# Design review: a minibinder for a ferritin-like diiron domain-containing protein

The target was a ferritin-like diiron domain-containing protein.

Target sequence: MDTLEKARIRISHWISHNEHHIEEYELFAEQLEEAGKAAAAAQIRELARLEKASTECLRKALLDLEER

Starting binder sequence: GRLEEIAELSRLLERGESDEAVRRALELARETGDPESIEAAEQLSEQHRLAVAEAARARRAGREPDPNSVTARMFRVHAQEVLGQVRFKVLLAQ

In silico complex, binder last:
């Protein structure tokens, strides 16, 4: 019981943390494009895409922890 | 308690009281003793400096600061990260 509650809290935090990183990466890519660094910006956008995919794993794990 | 302090920090950010919010975020992070919370609060403080400088430049040029600039949005992202990190550590301690 305490273990599962702590797991839900931890996974929820990881999701939120990842979502903030994804937004930060997207903003950073905008800055890189404004600086004329399109190739670097593309790599940062790829990083954001990978974080979105990894975050879906966390969402599925959280859903499983919420089932009876 | 500590969760009420987090809620007050959130309200300060919603009201645009960024100077006070950053000061409170640093204090709260330091009280947790958590290195990650402290680092997040320090990064928020740096983003705040950048946002203040941008706003000052806009006003010197006779413009109102853009609330949706990349710099303004970056500050808000870091603010939400500090709130999330500190809340996480507080919940785990209960």
């Amino acid at each position: 019981m305490d273990t599962l509650e702590k797991a839900r809290i931890r996974i929820s935090h990881w999701i939120s943390h990842n979502e903030h990183h994804i937004e930060e990466y997207e903003l950073f890519a905008e800055q890189l494009e404004e600086a004329g660094k399109a190739a670097a910006a593309a790599q940062i956008r790829e990083l954001a895409r990978l974080e979105k995919a990894s975050t879906e794993c966390l969402r599925k794990a959280l859903l499983d922890l919420e089932e009876r | 308690g500590r969760l009420e302090e987090i809620a007050e920090l959130s309200r300060l950010l919603e009201r645009g009281e960024s100077d006070e919010a950053v000061r409170r975020a640093l204090e709260l992070a330091r009280e947790t003793g958590d290195p990650e919370s402290i680092e997040a609060a320090e990064q928020l403080s740096e983003q705040h400096r950048l946002a203040v400088a941008e706003a000052a430049r806009a006003r010197r040029a006779g413009r109102e600061p853009d609330p949706n600039s990349v710099t303004a949005r970056m500050f808000r992202v870091h603010a939400q990260e500090v709130l999330g990190q500190v809340r996480f550590k507080v919940l785990l301690a209960q």

All structures and outcomes described here were predicted by computation, and none was measured in an experiment.

## Trial 1: Leu44Phe

The starting design was the first template. Its Leu44, in helix 3, had no steady contact with the target and was changed to phenylalanine. In the computational screen, Leu44Phe was predicted to leave binding about the same. The ring made no steady contact either, while binder Val77 lost touch with target Glu24 and binder Leu91 with target Ile9. The change was not kept.

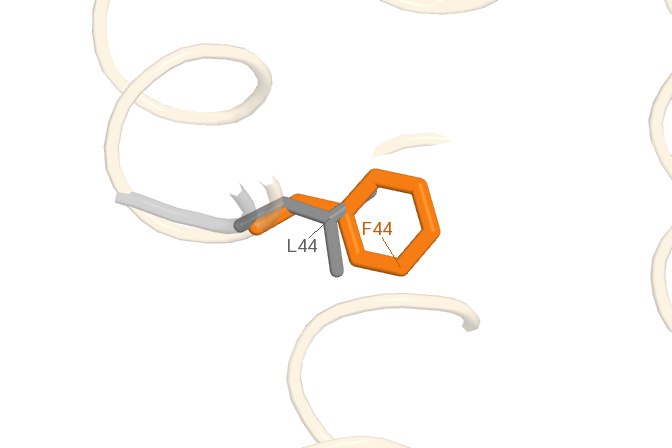
Leu44Phe, with no target residue near enough to draw; close-ups show the old side chain in gray, the new one in orange and target residues in blue. Throughout, dashed lines are the polar contacts of just the one model drawn; the description keeps to bonds found in a majority of the models.

## Trial 2: Glu81Met

Methionine replaced binder Glu81 in helix 4, which hydrogen-bonded to and lay against target His17 and His20. Against the template, predicted binding was far weaker. No reliable model of the complex emerged, but methionine presumably could not replace the carboxylate's hydrogen bonds to the histidines.

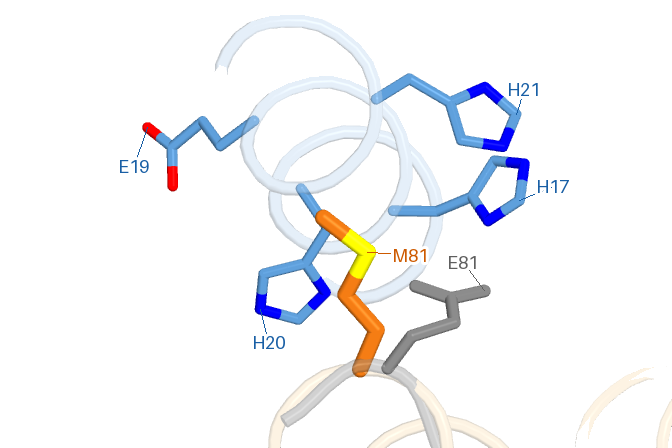
Glu81Met overlaid on the template's pose, with target His17, Glu19, His20 and His21.

## Trial 3: Arg73Ile

Binder Arg73, in helix 4, rested on target Leu27 and formed a salt bridge with target Glu30. One would expect the Arg73Ile variant to bind far more weakly than the template. It could not be placed on the target with confidence. Isoleucine is short and uncharged, so loss of the salt bridge was a likely cause.

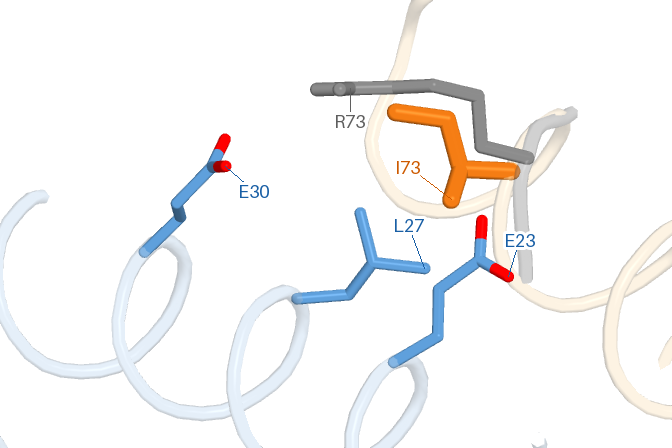
Arg73Ile overlaid on the template's pose, with target Glu23, Leu27 and Glu30.

## Trial 4: Val77Ile + Gln85Leu + Phe88Met

These changes ran along binder helix 4. Val77 touched target His20, Glu23 and Glu24, Gln85 hydrogen-bonded to target His13, and Phe88 lay against target Ile9, Arg10 and His13. When binding was computed, the combination hurt it badly. The bound arrangement was uncertain. Crowding at position 77, a lost hydrogen bond and a lost aromatic ring could each have contributed.

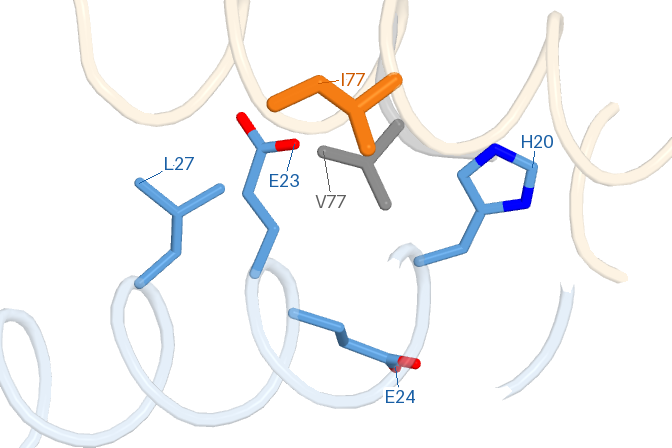
Val77Ile overlaid on the template's pose, with target His20, Glu23, Glu24 and Leu27.

## Trial 5: Arg73Met + Glu81Pro + Leu91Met

In binder helix 4, Arg73 engaged target Leu27 and Glu30, Glu81 bonded to target His17 and His20, and Leu91 touched target Ile9. Changing them to methionine, proline and methionine was predicted to leave the binder far less able to bind. No dependable pose was found. The variant removed charged partners of the target and put a proline inside a helix, but these effects could not be separated.

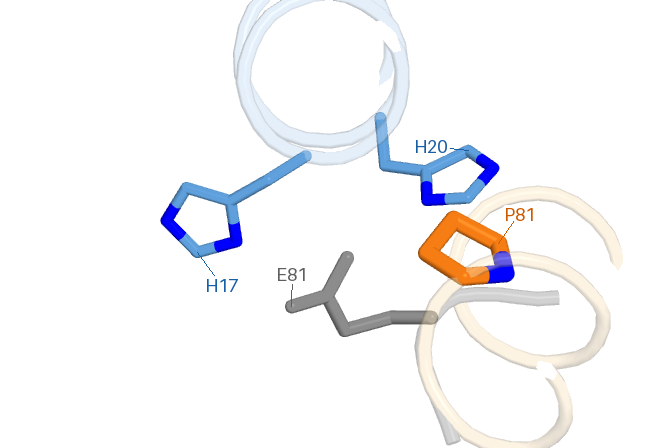
Glu81Pro overlaid on the template's pose, with target His17 and His20.

## Trial 6: Val70Asn

Binder Val70, in helix 4, sat against target Leu27, Glu30 and Gln31. In the screen, Val70Asn was predicted to strengthen binding, and the variant became the template. Asn70 still touched target Leu27 and Gln31, and it added hydrogen bonds to the target's Leu27 backbone, Glu30 and Gln31. Its amide, both a donor and an acceptor, probably satisfied polar groups that valine could only cover. This apparently outweighed the lost contact between binder Val77 and target Glu24.

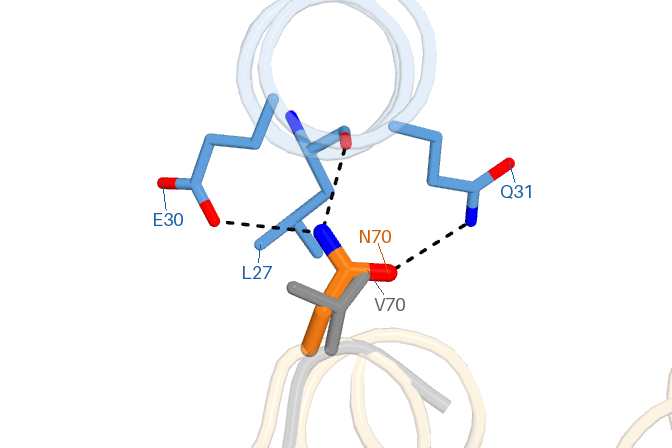
Val70Asn with target Leu27, Glu30 and Gln31.

## Trial 7: Met74Ser

Serine replaced binder Met74, a helix 4 residue lying across target Glu24 and Leu27. Relative to the template, modelled binding was much weaker. The variant had no trustworthy placement on the target. Serine was probably too small and polar to cover target Leu27 as methionine had.

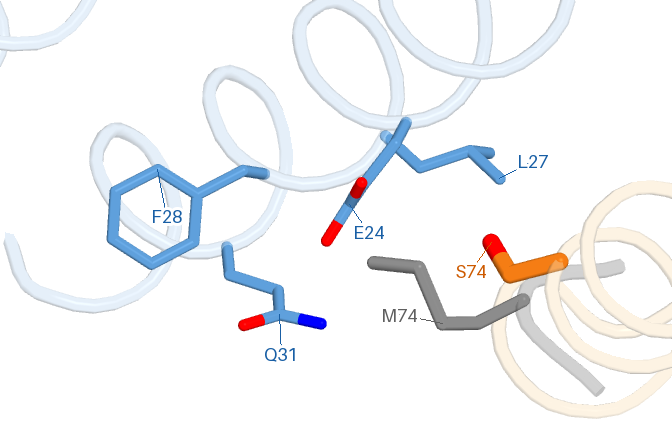
Met74Ser overlaid on the template's pose, with target Glu24, Leu27, Phe28 and Gln31.

## Trial 8: Val77Ser

Binder Val77, midway along the contact face of helix 4, touched target His20 and Glu23. The Val77Ser variant would be expected to bind more weakly than the template. Serine hydrogen-bonded to both residues, but the neighbouring contacts shifted. Binder His78 moved from target Glu24 to target His20, which lost its contact with binder Gln80 and its hydrogen bond with binder Glu81. The new bonds seemingly did not repay that disturbance.

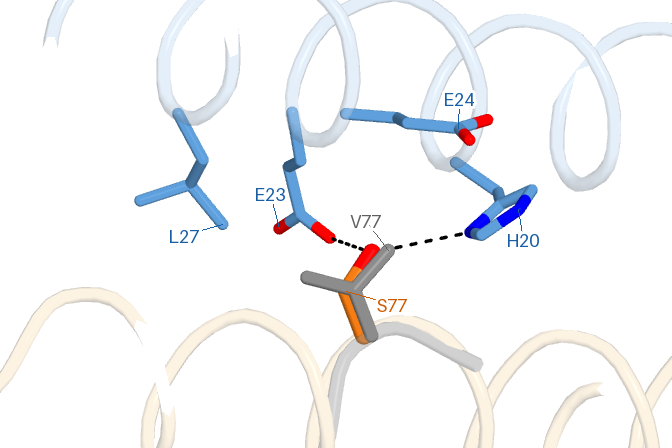
Val77Ser with target His20, Glu23, Glu24 and Leu27.

## Trial 9: Glu42Arg

This change reversed the charge of binder Glu42, a helix 3 residue with no lasting target contact. It made little difference to computed binding and was not kept at this stage. Arginine formed no lasting contact either, which probably explained the result.

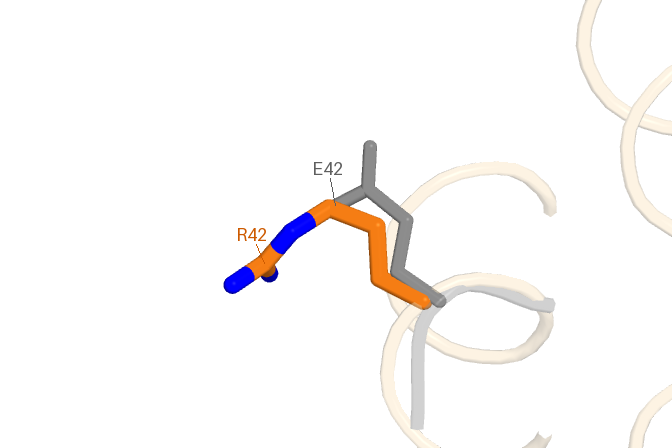
Glu42Arg, with no target residue near enough to draw.

## Trial 10: Ala61Glu + Asn70Val + Met74Leu

Binder Ala61, in helix 3, had no steady target contact. Binder Asn70 hydrogen-bonded to target Leu27, Glu30 and Gln31, and binder Met74 touched target Glu24 and Leu27. Changing them to glutamate, valine and leucine was predicted to leave the binder much less able to bind. No convincing complex emerged. Restoring valine undid an earlier gain, but the starting design had been placed on the target with Val70, so one or both of the other changes probably contributed.

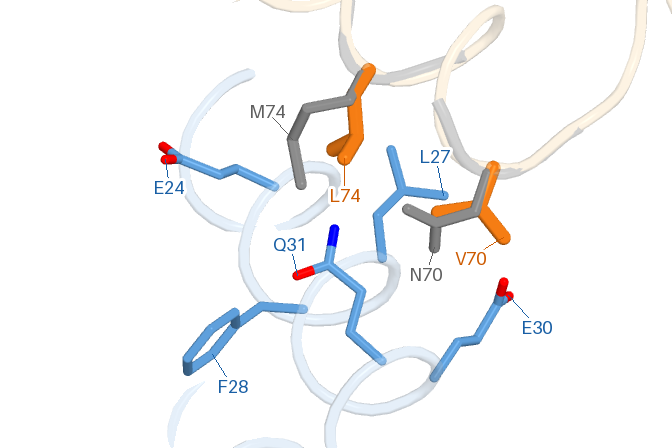
Asn70Val + Met74Leu overlaid on the template's pose, with target Glu24, Leu27, Phe28, Glu30 and Gln31.

## Trial 11: Val82Leu

Binder Val82 lay in helix 4 without steadily touching the target. The screen predicted that Val82Leu would strengthen binding, and the change joined Val70Asn in the template. Leu82 made no steady target contact either, so the contacts did not explain the gain. Leucine favors helices more than valine does and may have steadied this one.

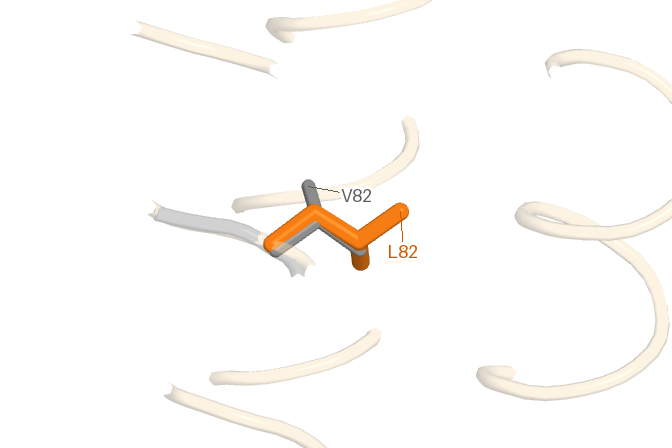
Val82Leu, with no target residue near enough to draw.

## Trial 12: Arg73Leu

Leucine replaced binder Arg73, which leaned on target Leu27 and paired with target Glu30. Compared with the template, predicted binding was far weaker. As with isoleucine, no reliable pose resulted, suggesting that nonpolar bulk could not stand in for arginine's reach and charge.

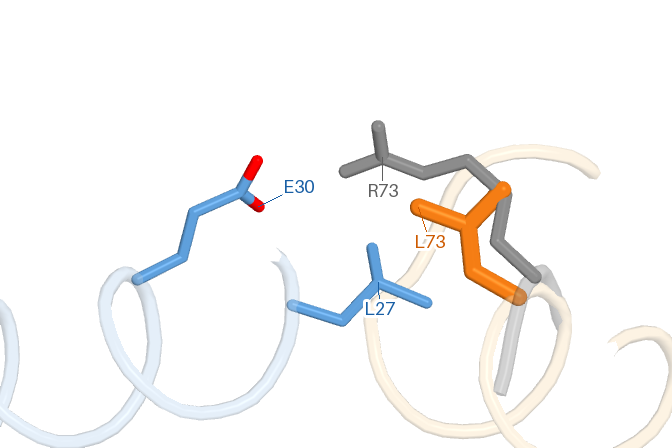
Arg73Leu overlaid on the template's pose, with target Leu27 and Glu30.

## Trial 13: Asn70Thr

Binder Asn70 hydrogen-bonded to the target's Leu27 backbone, Glu30 and Gln31. One would expect the Asn70Thr variant to bind much more weakly than the template. Threonine still touched target Leu27 and Gln31 but made none of those bonds, and binder Leu91 lost contact with target Ile9. A short, branched side chain with a hydroxyl apparently could not reproduce the amide's geometry.

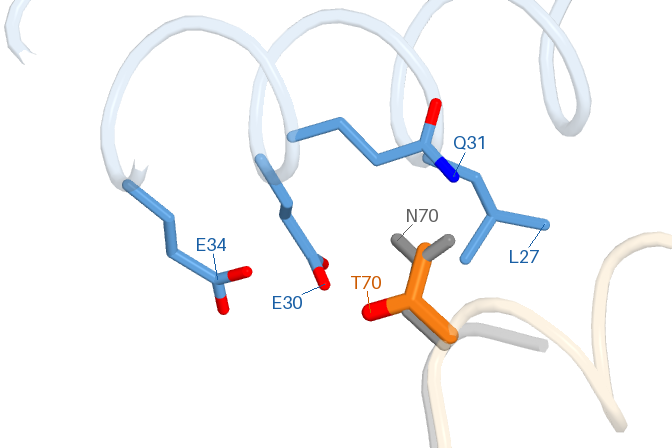
Asn70Thr with target Leu27, Glu30, Gln31 and Glu34.

## Trial 14: Asn70Arg + Phe88Ser + Leu91Phe

These changes altered both ends of the interface. Binder Asn70 bonded to target Leu27, Glu30 and Gln31, binder Phe88 covered target Ile9, Arg10 and His13, and binder Leu91 touched target Ile9. When binding was modelled, the combination hurt it greatly. Arg70 lay against the same target residues and gained a salt bridge to target Glu34, but lacked asparagine's hydrogen bonds. Ser88 touched only target His13, and Phe91 merely grazed target Met1 and Ile9. Losses at either end could have been responsible.

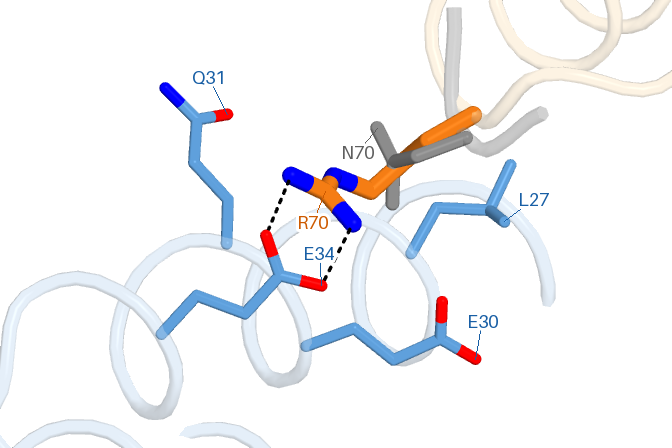
Asn70Arg with target Leu27, Glu30, Gln31 and Glu34.

## Trial 15: Glu81Gln

Binder Glu81, the hydrogen-bond partner of target His17 and His20, became glutamine, which is similar in shape but neutral. The change was predicted to leave the binder less able to bind. Gln81 still touched both histidines, but its hydrogen bonds went to target His17 and His21. The penalty was milder than with methionine, suggesting that hydrogen bonding helped here and that a carboxylate suited the histidines best.

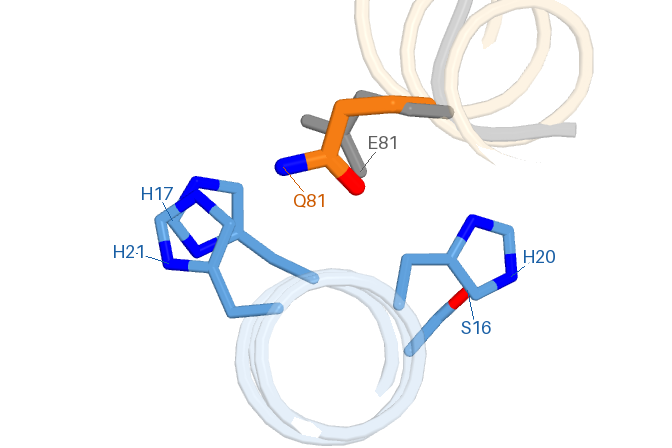
Glu81Gln with target Ser16, His17, His20 and His21.

## Trial 16: Glu42Arg + Arg49Ala + Phe88Tyr

Binder Glu42 and Arg49, in helix 3, had no steady target contacts, while binder Phe88 lay against target Ile9, Arg10 and His13. In the screen, changing them to arginine, alanine and tyrosine was predicted to strengthen binding, and all three changes entered the template. Tyr88 kept the ring's contacts and added a hydrogen bond to target Arg10, whereas Arg42 and Ala49 made no steady contact. The new bond was a plausible cause, and Glu42Arg alone had been about neutral, but neither Phe88Tyr nor Arg49Ala was tried separately.

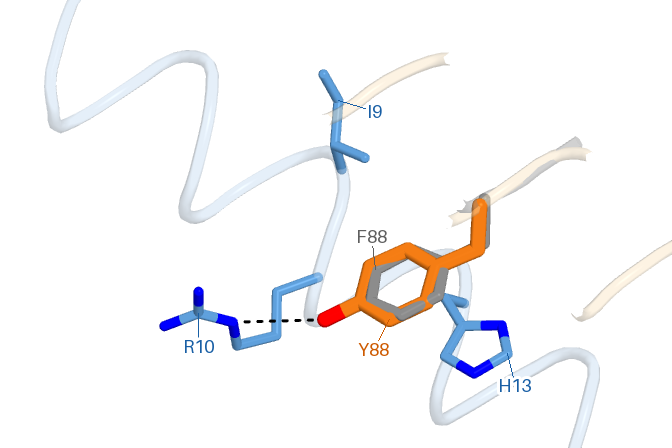
Phe88Tyr with target Ile9, Arg10 and His13.

## Trial 17: Asn70Thr

Threonine was tried in the updated template, where binder Asn70 still bonded to target Leu27, Glu30 and Gln31. Against this template, computed binding was weaker. Thr70 touched target Leu27 and Gln31 and this time hydrogen-bonded to target Glu30. That partial recovery may explain why the penalty was smaller than before.

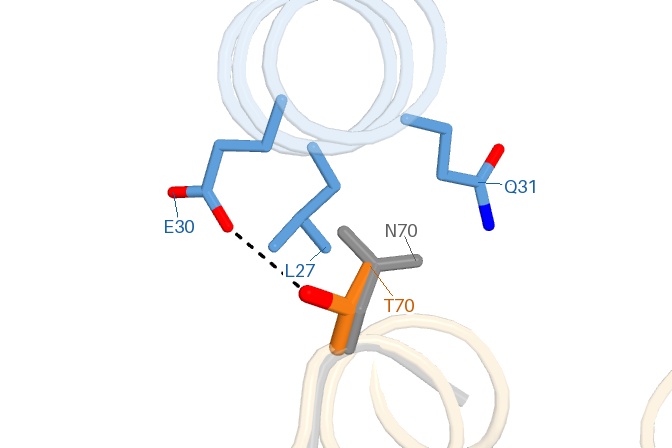
Asn70Thr with target Leu27, Glu30 and Gln31.

## Trial 18: Leu92Ala

Binder Leu92, near the end of helix 4, rested against target Ile9 in the template. The Leu92Ala variant would be expected to bind more weakly. Alanine had no steady target contact, probably because its methyl group was too short to reach this nonpolar spot.

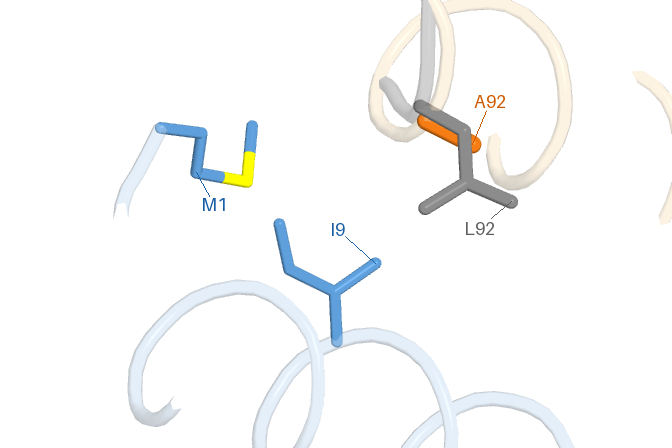
Leu92Ala with target Met1 and Ile9.

## Trial 19: Gln80Tyr + Glu81Arg + Tyr88Leu

In binder helix 4, Gln80 touched target His20, Glu81 bonded to target His17 and His20, and Tyr88 covered target Ile9, Arg10 and His13 while bonding to that arginine. When binding was computed, the combined changes hurt it severely. Tyr80 still touched target His20. Arg81 lay against both histidines without hydrogen-bonding to them and formed a salt bridge with target Glu24, while Leu88 reached only target His13. The lost bonds and ring contacts probably outweighed the salt bridge, though no single change could be blamed.

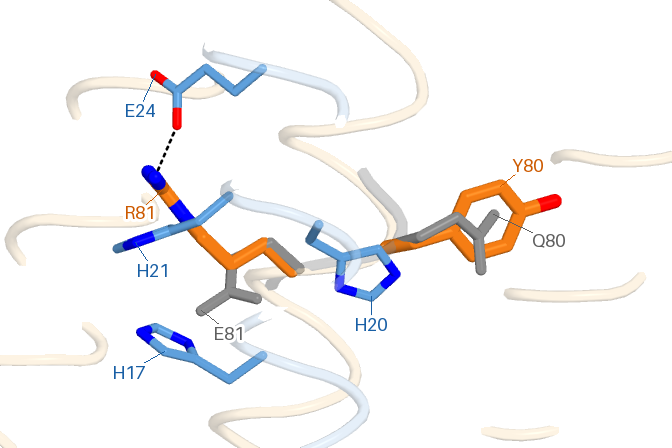
Gln80Tyr + Glu81Arg with target His17, His20, His21 and Glu24.

## Final design: Glu42Arg + Arg49Ala + Val70Asn + Val82Leu + Phe88Tyr

The best design was the template established in trial 16. It was predicted to bind far better than the starting design, and its interface was modelled with confidence.

Final binder sequence: GRLEEIAELSRLLERGESDEAVRRALELARETGDPESIEAARQLSEQHALAVAEAARARRAGREPDPNSNTARMFRVHAQELLGQVRYKVLLAQ

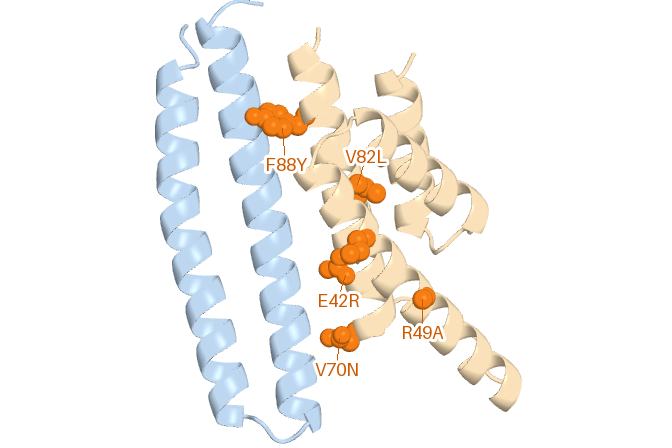
The final complex, with the target in pale blue, the binder in pale orange and side chains that differ from the start as orange spheres.

Binder helix 4 carried the interface. At one end, the predictions favored asparagine at position 70 for hydrogen bonds to target Leu27, Glu30 and Gln31, arginine at 73 to pair with target Glu30, and methionine at 74 to cover target Glu24 and Leu27. In the middle, they favored a small nonpolar valine at 77 and glutamate at 81 facing target His17 and His20, with leucine at 82 outside the contact surface. At the other end, they favored an aromatic ring at 88, tyrosine in the best design, and leucine at 92 against target Ile9. Binder His78, Gln80, Gln85 and Leu91 also made contacts but were never changed alone.

The predictions argued against nonpolar replacements at binder positions 73 and 81, smaller side chains at 74 and 92, threonine at 70 and serine at 77. They favored new polar contacts that left the existing hydrogen bonds intact, and disfavored variants that gained a bond or salt bridge while giving up those of binder Asn70 or Glu81.